The target is a CENP-V/GFA domain-containing protein from Roseobacteraceae.

Target sequence: MALDVSGKCMCGAVSYSASVAEPELGACHCSMCRRWSGGVYLGVAIKPDAIRFEGNDNIQVFKSSPWAERAFCKTCGSNLYYRVTAPGEHHGIYHIGAGTMDDQKGLTLSQQLFIDQKPSGYSFAETTTDLTQAQVEALFGGAAET

Starting minibinder sequence: GDRFLTREERDELLLMGLKLAVKLMEKGDREARRLLREVRRHYFRALEGGARAAEALMRIFVEAARHVGEDPEEFRRKVERIIRARRQ

Modelled complex:
Amino acid sequence: MALDVSGKCMCGAVSYSASVAEPELGACHCSMCRRWSGGVYLGVAIKPDAIRFEGNDNIQVFKSSPWAERAFCKTCGSNLYYRVTAPGEHHGIYHIGAGTMDDQKGLTLSQQLFIDQKPSGYSFAETTTDLTQAQVEALFGGAAET
Amino acid sequence: GDRFLTREERDELLLMGLKLAVKLMEKGDREARRLLREVRRHYFRALEGGARAAEALMRIFVEAARHVGEDPEEFRRKVERIIRARRQ
């Protein structure tokens, strides 16, 4: 059930190819994701050994929390991913922004994280498993940013 | 592993893991903290592994349920059903 995907930043200086084991989108409503992306962050989880980047010199990384880093293209500013840096079972997992993908066919929205932080002005139509901040912290530790 | 969990099986494990993890965090004693680490670790391993990983998760879920006053047999039966399905 793995899905092969490719993507790039707006200007094309950074590109990637990857294999997505679970072809699902997660929506993150935490304040860091909203401030960083300008809205909800729709991400796809990809294991570190399942993605390959080209144009690494154009990837600017910053440490967004003790648990994670975020990356964008130096040239065009496109946000690319956040990556879990905390030790543990999530270590090294990329959360690629779905908007960078050449084709999102085959991906379905399955989860919403930090649902208790979602702005009230919109909703997704899809049926999803919704996790509050407390639930995310309990099962995943501090994997998602706030 | 031999085959991947279905989406329905992953959701079932997620809901079980969430219930136990929240209650363990609320209880907060030394044993609850140990069990919470084990729930987290084995939950993620079961998503990727075969029957052995699911059996380890089942044991941790049963132990955690007992510690927080949930019905451990409910968790055992649910995970056992998943284990049987994976062996087909």
């Amino acid at each position: 059930m793995a899905l092969d995907v490719s993507g790039k930043c707006m200007c094309g200086a950074v590109s990637y190819s990857a294999s997505v084991a679970e072809p699902e989108l997660g929506a993150c409503h935490c304040s860091m994701c909203r401030r960083w992306s300008g809205g909800v962050y729709l991400g796809v989880a990809i294991k570190p050994d399942a993605i390959r980047f080209e144009g690494n010199d154009n990837i600017q990384v910053f440490k967004s929390s003790p648990w994670a880093e975020r990356a964008f293209c130096k040239t065009c500013g496109s946000n690319l991913y956040y990556r879990v840096t905390a030790p543990g079972e999530h270590h090294g997992i990329y959360h690629i922004g779905a908007g960078t993908m050449d084709d999102q066919k085959g991906l379905t929205l399955s989860q919403q994280l930090f649902i208790d932080q979602k702005p009230s002005g919109y909703s997704f139509a899809e049926t999803t498993t919704d996790l509050t901040q407390a639930q995310v912290e309990a099962l995943f530790g501090g994997a998602a940013e706030t | 592993g031999d085959r991947f969990l279905t989406r329905e099986e992953r959701d079932e494990l997620l809901l079980m893991g969430l219930k136990l993890a929240v209650k363990l965090m609320e209880k907060g004693d030394r044993e609850a903290r140990r069990l919470l680490r084990e729930v987290r670790r084995h939950y993620f391993r079961a998503l990727e592994g075969g029957a052995r990983a699911a059996e380890a998760l089942m044991r941790i879920f049963v132990e955690a349920a007992r510690h927080v006053g949930e019905d451990p047999e409910e968790f055992r039966r649910k995970v056992e059903r998943i284990i049987r399905a994976r062996r087909q």

Every structure and every effect on binding described here is computed, not measured.

## Trial 1: positions 7 and 21

Histidine in place of the binder's Arg7, with tryptophan in place of its Ala21, ranks far lower than the parent (the best design so far, here the starting one). In the parent's first helix, Arg7 forms a salt bridge with target Glu24, and Ala21 rests against target Ala138 and Leu139. The variant cannot be placed reliably on the target. Tryptophan may overfill a space suited to a methyl group, and mostly neutral histidine is a poor substitute in a salt bridge, but the two effects cannot be separated.

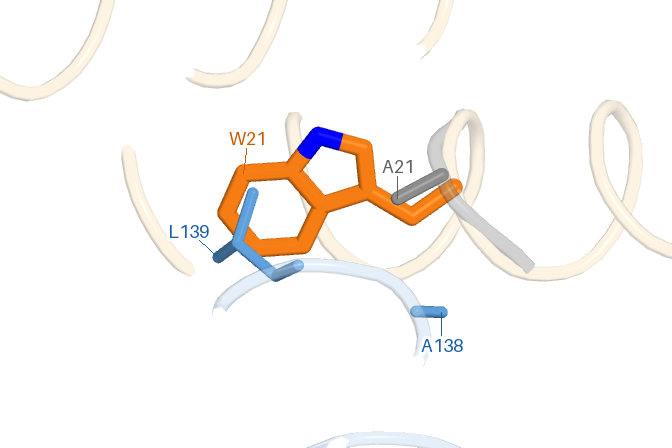
Tryptophan in place of binder Ala21, laid onto the parent's pose beside target Ala138 and Leu139, with the old side chain gray, the new one orange and target residues blue. Throughout, dashed lines are the polar contacts of just the one model drawn; some don't hold up in repeat predictions, and the text doesn't count them.

## Trial 2: position 43

With leucine in place of Tyr43, in its second helix, the binder is predicted to bind worse. Tyrosine lies against target Leu139, which the shorter leucine hardly reaches, so the broad ring probably covers this hydrophobic side chain better. Contacts also shift elsewhere: binder Leu14 and Phe44 pick up Leu139, while binder Ala21 loses it.

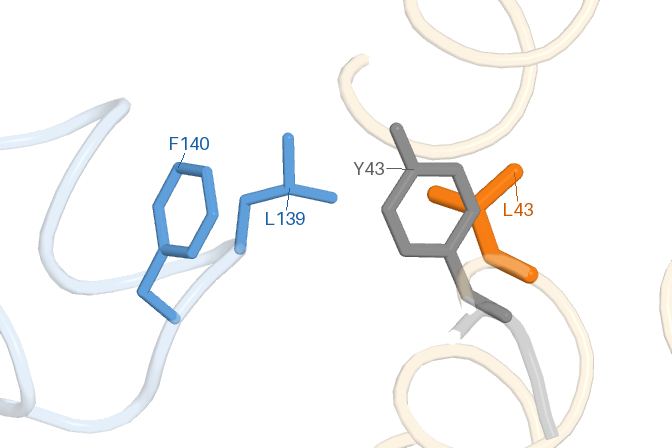
Leucine in place of binder Tyr43, with target Leu139 and Phe140.

## Trial 3: position 4

Arginine in place of Phe4, in the binder's opening loop, ranks higher and is carried forward. Phenylalanine has no lasting contact with the target, whereas arginine forms a salt bridge with target Glu22 and a hydrogen bond to the backbone of target Ala21. Nearby, binder Arg7 leaves target Glu24 for Ser110 and the backbone of Thr127. A positive charge suits this acidic stretch, but new contacts do not prove a cause: the benefit could also come from removing the phenylalanine.

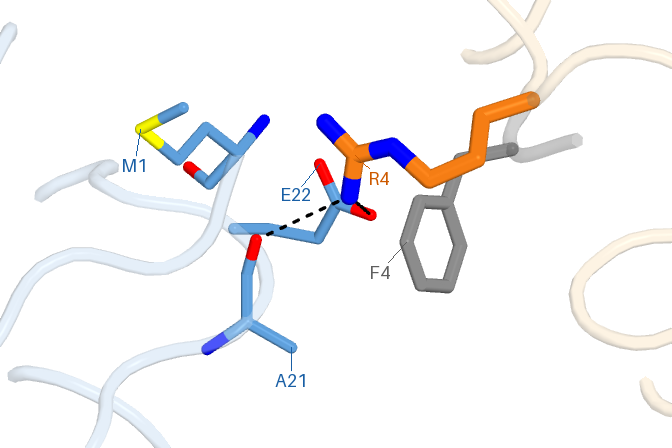
Arginine in place of binder Phe4, with target Met1, Ala21 and Glu22.

## Trial 4: positions 21 and 43

Valine in place of Ala21 and leucine in place of Tyr43 give a far poorer predicted binder. Valine keeps alanine's contact with target Ala138 but loses Leu139, and leucine again only grazes Leu139. Binder Leu18 and Val22 also come away from target Leu131 and Gln135, respectively. The leucine change alone costs less on the earlier parent, which suggests that valine adds to the damage, perhaps because its branched side chain holds the helix off the target.

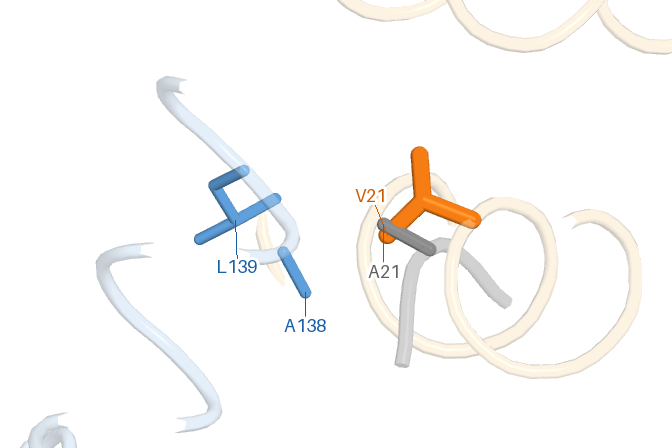
Valine in place of binder Ala21, with target Ala138 and Leu139.

## Trial 5: positions 11 and 18

With arginine in place of Asp11 and valine in place of Leu18, both in the binder's first helix, predicted binding is stronger. This variant becomes the parent.

The direct contacts do little to explain the gain. Position 11 only brushes target Thr129 before and after, and valine meets the same target residues as leucine: Leu131, Gln135 and Leu139. Elsewhere, binder Arg7 trades target Ser110 and Thr127 for Thr108 and a restored salt bridge with Glu24. Neither change can be credited separately.

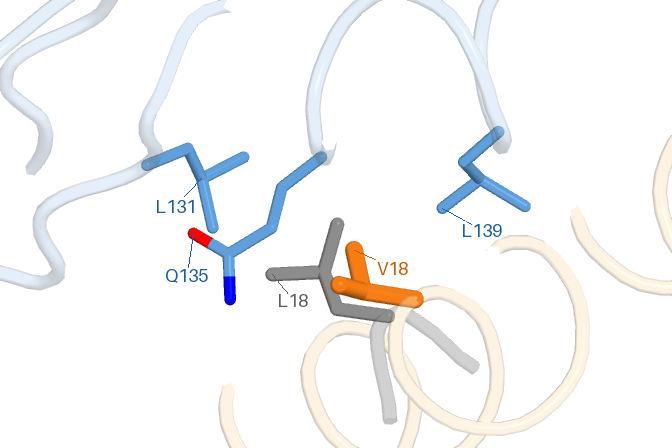
Valine in place of binder Leu18, with target Leu131, Gln135 and Leu139.

## Trial 6: position 7

Methionine in place of the binder's Arg7 ranks about level with the parent and is not kept. It lies against target Glu24 and Thr108 as arginine does, without the salt bridge, and binder Leu14 gains a contact with target Gln111. A long, flexible side chain seems to be enough here, charged or not.

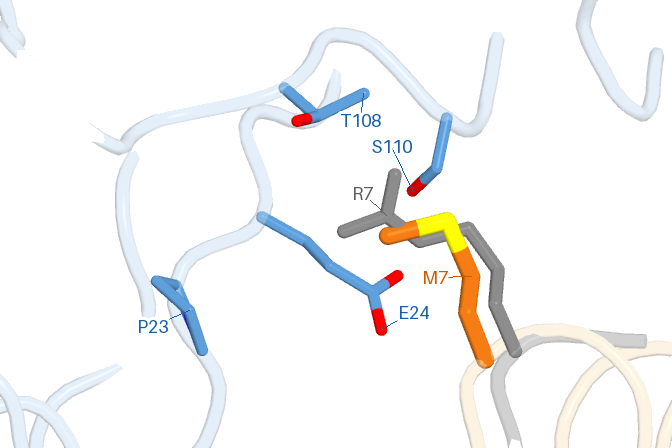
Methionine in place of binder Arg7, with target Pro23, Glu24, Thr108 and Ser110.

## Trial 7: positions 18 and 22

A binder with histidine in place of Val18 and isoleucine in place of Val22 is predicted to bind far worse. In the parent, Val18 sits against target Leu131, Gln135 and Leu139, and Val22, a helical turn along, against Gln135 and Ala138. No dependable arrangement of the complex emerges for the variant. A polar ring between leucines may be unfavorable, the extra bulk may crowd the target helix, or both.

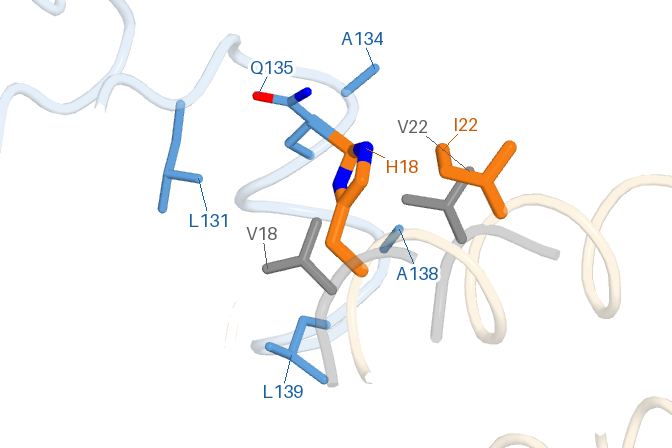
Histidine and isoleucine in place of binder Val18 and Val22, with target Leu131, Gln135, Ala138 and Leu139.

## Trial 8: positions 21 and 48

Isoleucine in place of the binder's Ala21, together with tryptophan in place of its Glu48, is expected to hurt greatly. The parent has Ala21 tucked against target Ala138 and Leu139, and Glu48 paired with target Lys47, while the variant's placement is too uncertain to read. Tryptophan cannot form that salt bridge, which may contribute. Still, all three larger residues tried at binder position 21 accompany a large drop, pointing to a tight space, although none is tested alone.

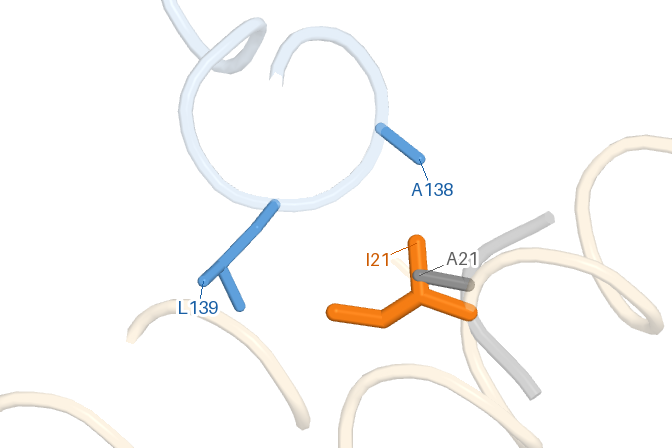
Isoleucine in place of binder Ala21, with target Ala138 and Leu139.

## Trial 9: position 4

Proline in place of the binder's Arg4 leaves predicted binding essentially unchanged, and the parent stays. The salt bridge to target Glu22 and the hydrogen bond to target Ala21 both disappear, and proline makes no persistent contact of its own. Those bonds therefore look dispensable in this parent, and the gain in trial 3 may owe more to the departure of phenylalanine.

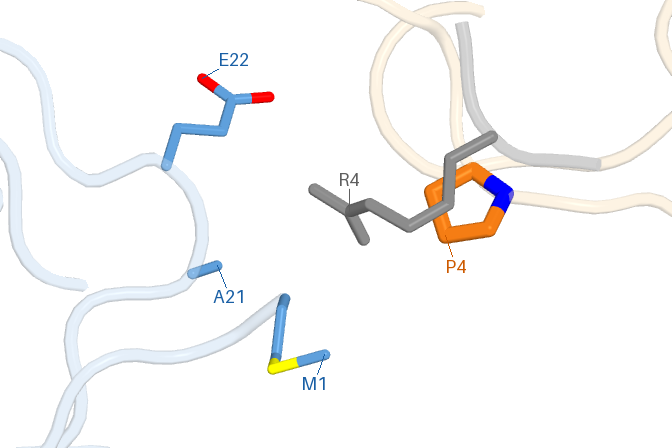
Proline in place of binder Arg4, with target Met1, Ala21 and Glu22.

## Trial 10: positions 41 and 43

With methionine in place of both Arg41 and Tyr43 in its second helix, the binder ranks lower. Met41 settles against target Glu89, which arginine only skims, and Met43 retains tyrosine's contact with target Leu139, so the contacts show no obvious loss. Given the leucine result at position 43, the missing aromatic ring is a reasonable suspect, but removing a positive charge near Glu89 could also matter.

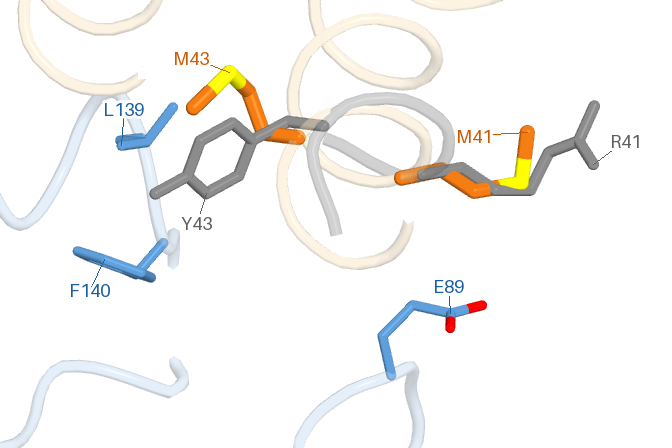
Methionines in place of binder Arg41 and Tyr43, with target Glu89, Leu139 and Phe140.

## Trial 11: position 54

Leucine in place of Ala54, in the binder's third helix, makes no real difference to the ranking and is set aside. Neither side chain engages the target consistently. Binder Arg7 shifts to target Ser110, giving up Thr108 and the salt bridge with Glu24, another hint that this charge pair is optional.

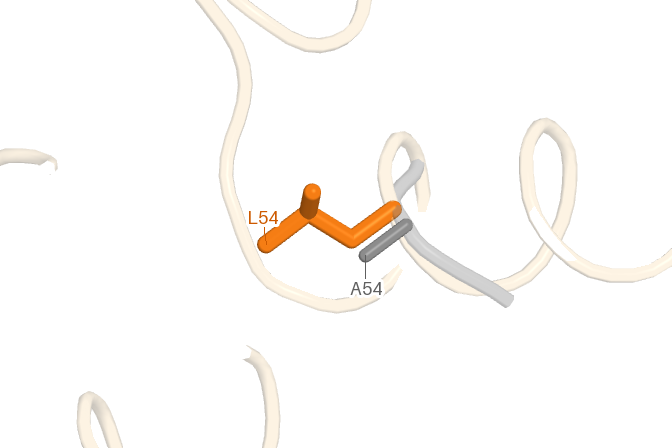
Leucine in place of binder Ala54, with no target residue near enough to be drawn.

## Trial 12: position 25

With leucine in place of Met25, in the first helix, the binder is predicted to bind about as well as the parent, which is retained. Both side chains lean on target Ala138. Its small nonpolar surface appears to accept either hydrophobic partner.

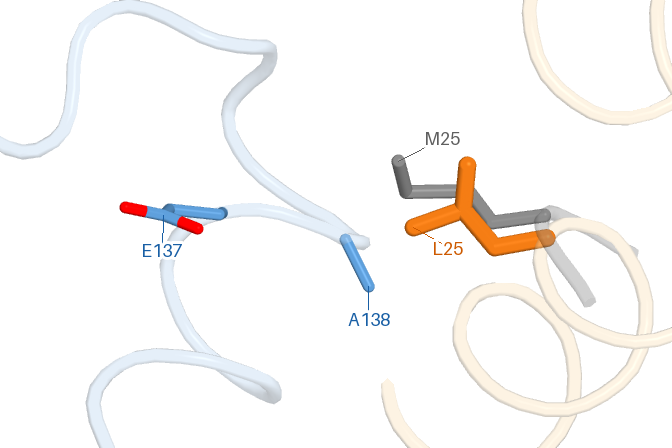
Leucine in place of binder Met25, with target Glu137 and Ala138.

## Trial 13: positions 4 and 36

Lysine in place of Arg4 and valine in place of Leu36 yield a comparable predicted binder, and neither is carried forward. Lysine, also long and positive, reproduces the salt bridge with target Glu22 and the hydrogen bond to the backbone of target Ala21. Position 36, in the binder's second helix, has only a glancing contact with target Ala138 either way. The level outcome fits two conservative changes.

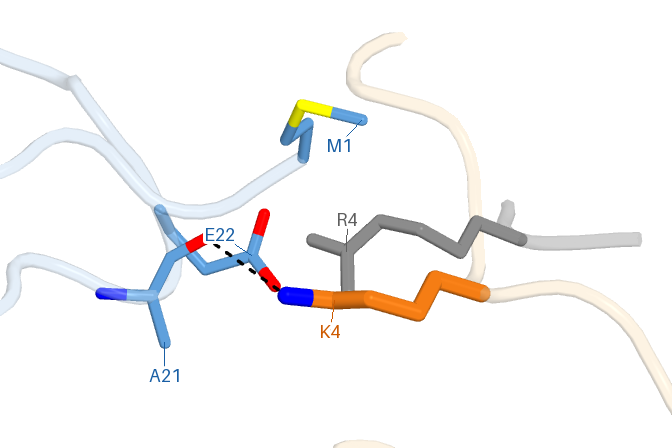
Lysine in place of binder Arg4, with target Met1, Ala21 and Glu22.

## Trial 14: positions 15 and 22

When the binder has asparagine in place of Leu15 and alanine in place of Val22, predicted binding is weaker. Position 15 stays at the fringe of target Thr129. Alanine, however, loses valine's contact with target Gln135 and scarcely reaches Ala138, and binder Arg7 loses its salt bridge to target Glu24. Thinner packing at position 22 is a plausible cause, though asparagine, a poor helix former, may share the blame.

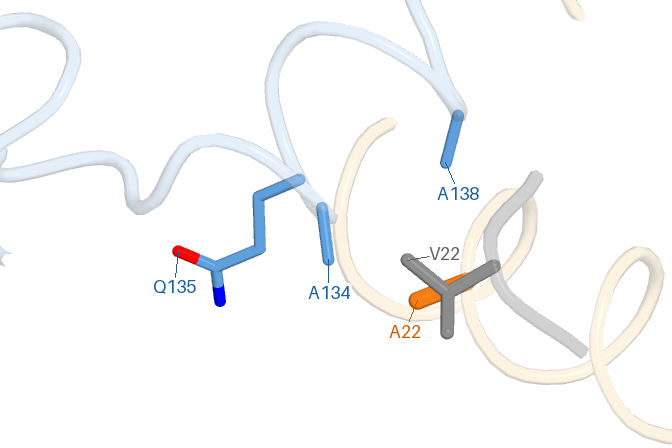
Alanine in place of binder Val22, with target Ala134, Gln135 and Ala138.

## Trial 15: position 44

Lysine in place of Phe44, in the binder's second helix, is expected neither to help nor to hurt, so phenylalanine stays. Lysine keeps the contacts with target Glu89 and His90 but loses Phe140, and the salt bridge from binder Glu48 to target Lys47 also goes. A positive charge near Glu89 might offset these losses, or they may simply matter little.

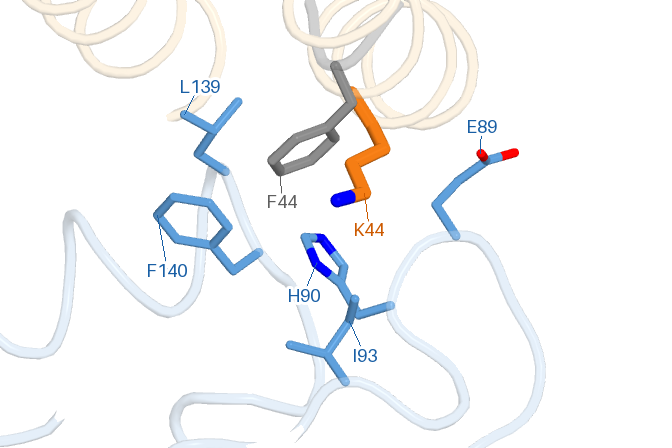
Lysine in place of binder Phe44, with target Glu89, His90 and Phe140.

## Trial 16: position 17

Serine in place of Gly17, in the binder's first helix, ranks much like the parent and is not adopted. Glycine is just within reach of target Leu139, and serine makes fuller contact with it. There seems to be room for a small side chain, but a polar one may have little to offer a leucine.

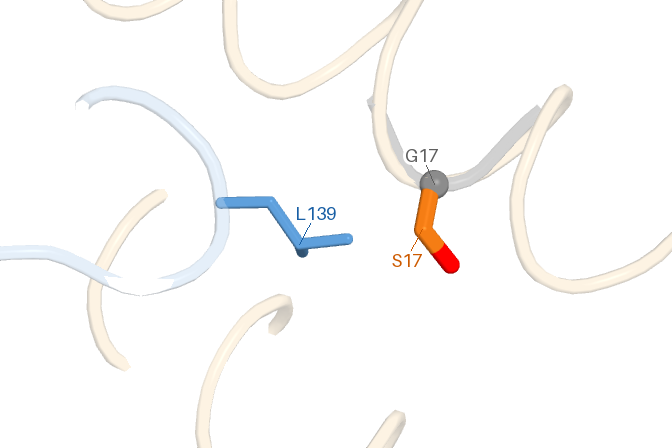
Serine in place of binder Gly17, with target Leu139.

## Trial 17: positions 25 and 48

Valine in place of Met25 and aspartate in place of Glu48 make a better predicted binder, and both are kept. The partners are unchanged: Val25 rests on target Ala138, and Asp48 forms the salt bridge with target Lys47. Shorter side chains may give up less freedom of motion in making the same contacts, but that is an inference, and the gain belongs to the pair.

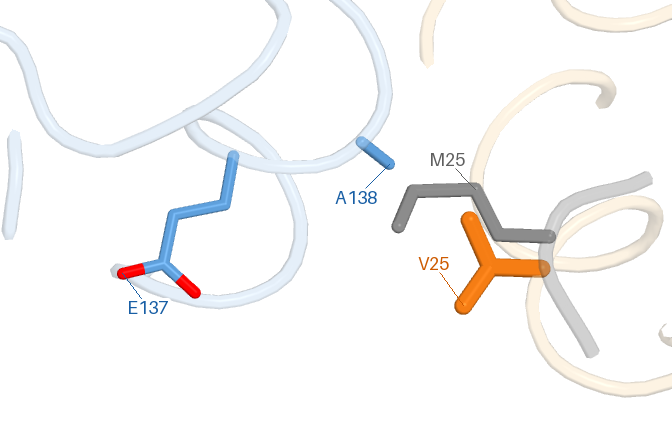
Valine in place of binder Met25, with target Glu137 and Ala138.

## The best design

The variant from trial 17 is the best overall and ranks far higher than the start. It carries arginine in place of both Phe4 and Asp11, valine in place of both Leu18 and Met25, and aspartate in place of Glu48.

Final sequence: GDRRLTREERRELLLMGVKLAVKLVEKGDREARRLLREVRRHYFRALDGGARAAEALMRIFVEAARHVGEDPEEFRRKVERIIRARRQ

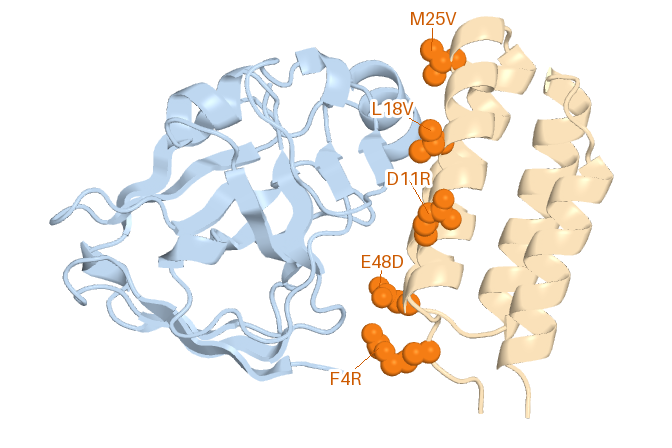
The whole final complex, with the target pale blue, the binder pale orange and the side chains that differ from the start as orange spheres.

## What the target wants from a binder

The predictions favor a close, mostly hydrophobic fit around the target helix bearing Gln135, Ala138 and Leu139. The binder's first helix supplies it with compact side chains: valine at 18, 22 and 25, and alanine at 21. From the second helix, Tyr43 covers target Leu139, while Arg40, never varied, hydrogen bonds to the backbone of target Glu137 and Ala138.

Around this core, the best design pairs opposite charges. Binder Arg4 and Arg10 meet target Glu22, binder Arg7 meets target Glu24, binder Arg45 meets target Glu89, and binder Asp48 meets target Lys47. Parts of this rim are forgiving: proline or lysine at 4, methionine at 7 and lysine at 44 leave predicted binding about the same.

The core appears less tolerant. The predictions disfavor replacing Tyr43 with leucine and, on the evidence of paired changes only, enlarging binder Ala21, placing histidine at 18 or methionine at 43, and making position 22 larger or smaller than valine. They favor keeping small nonpolar side chains against the target helix, with an aromatic ring beside its Leu139.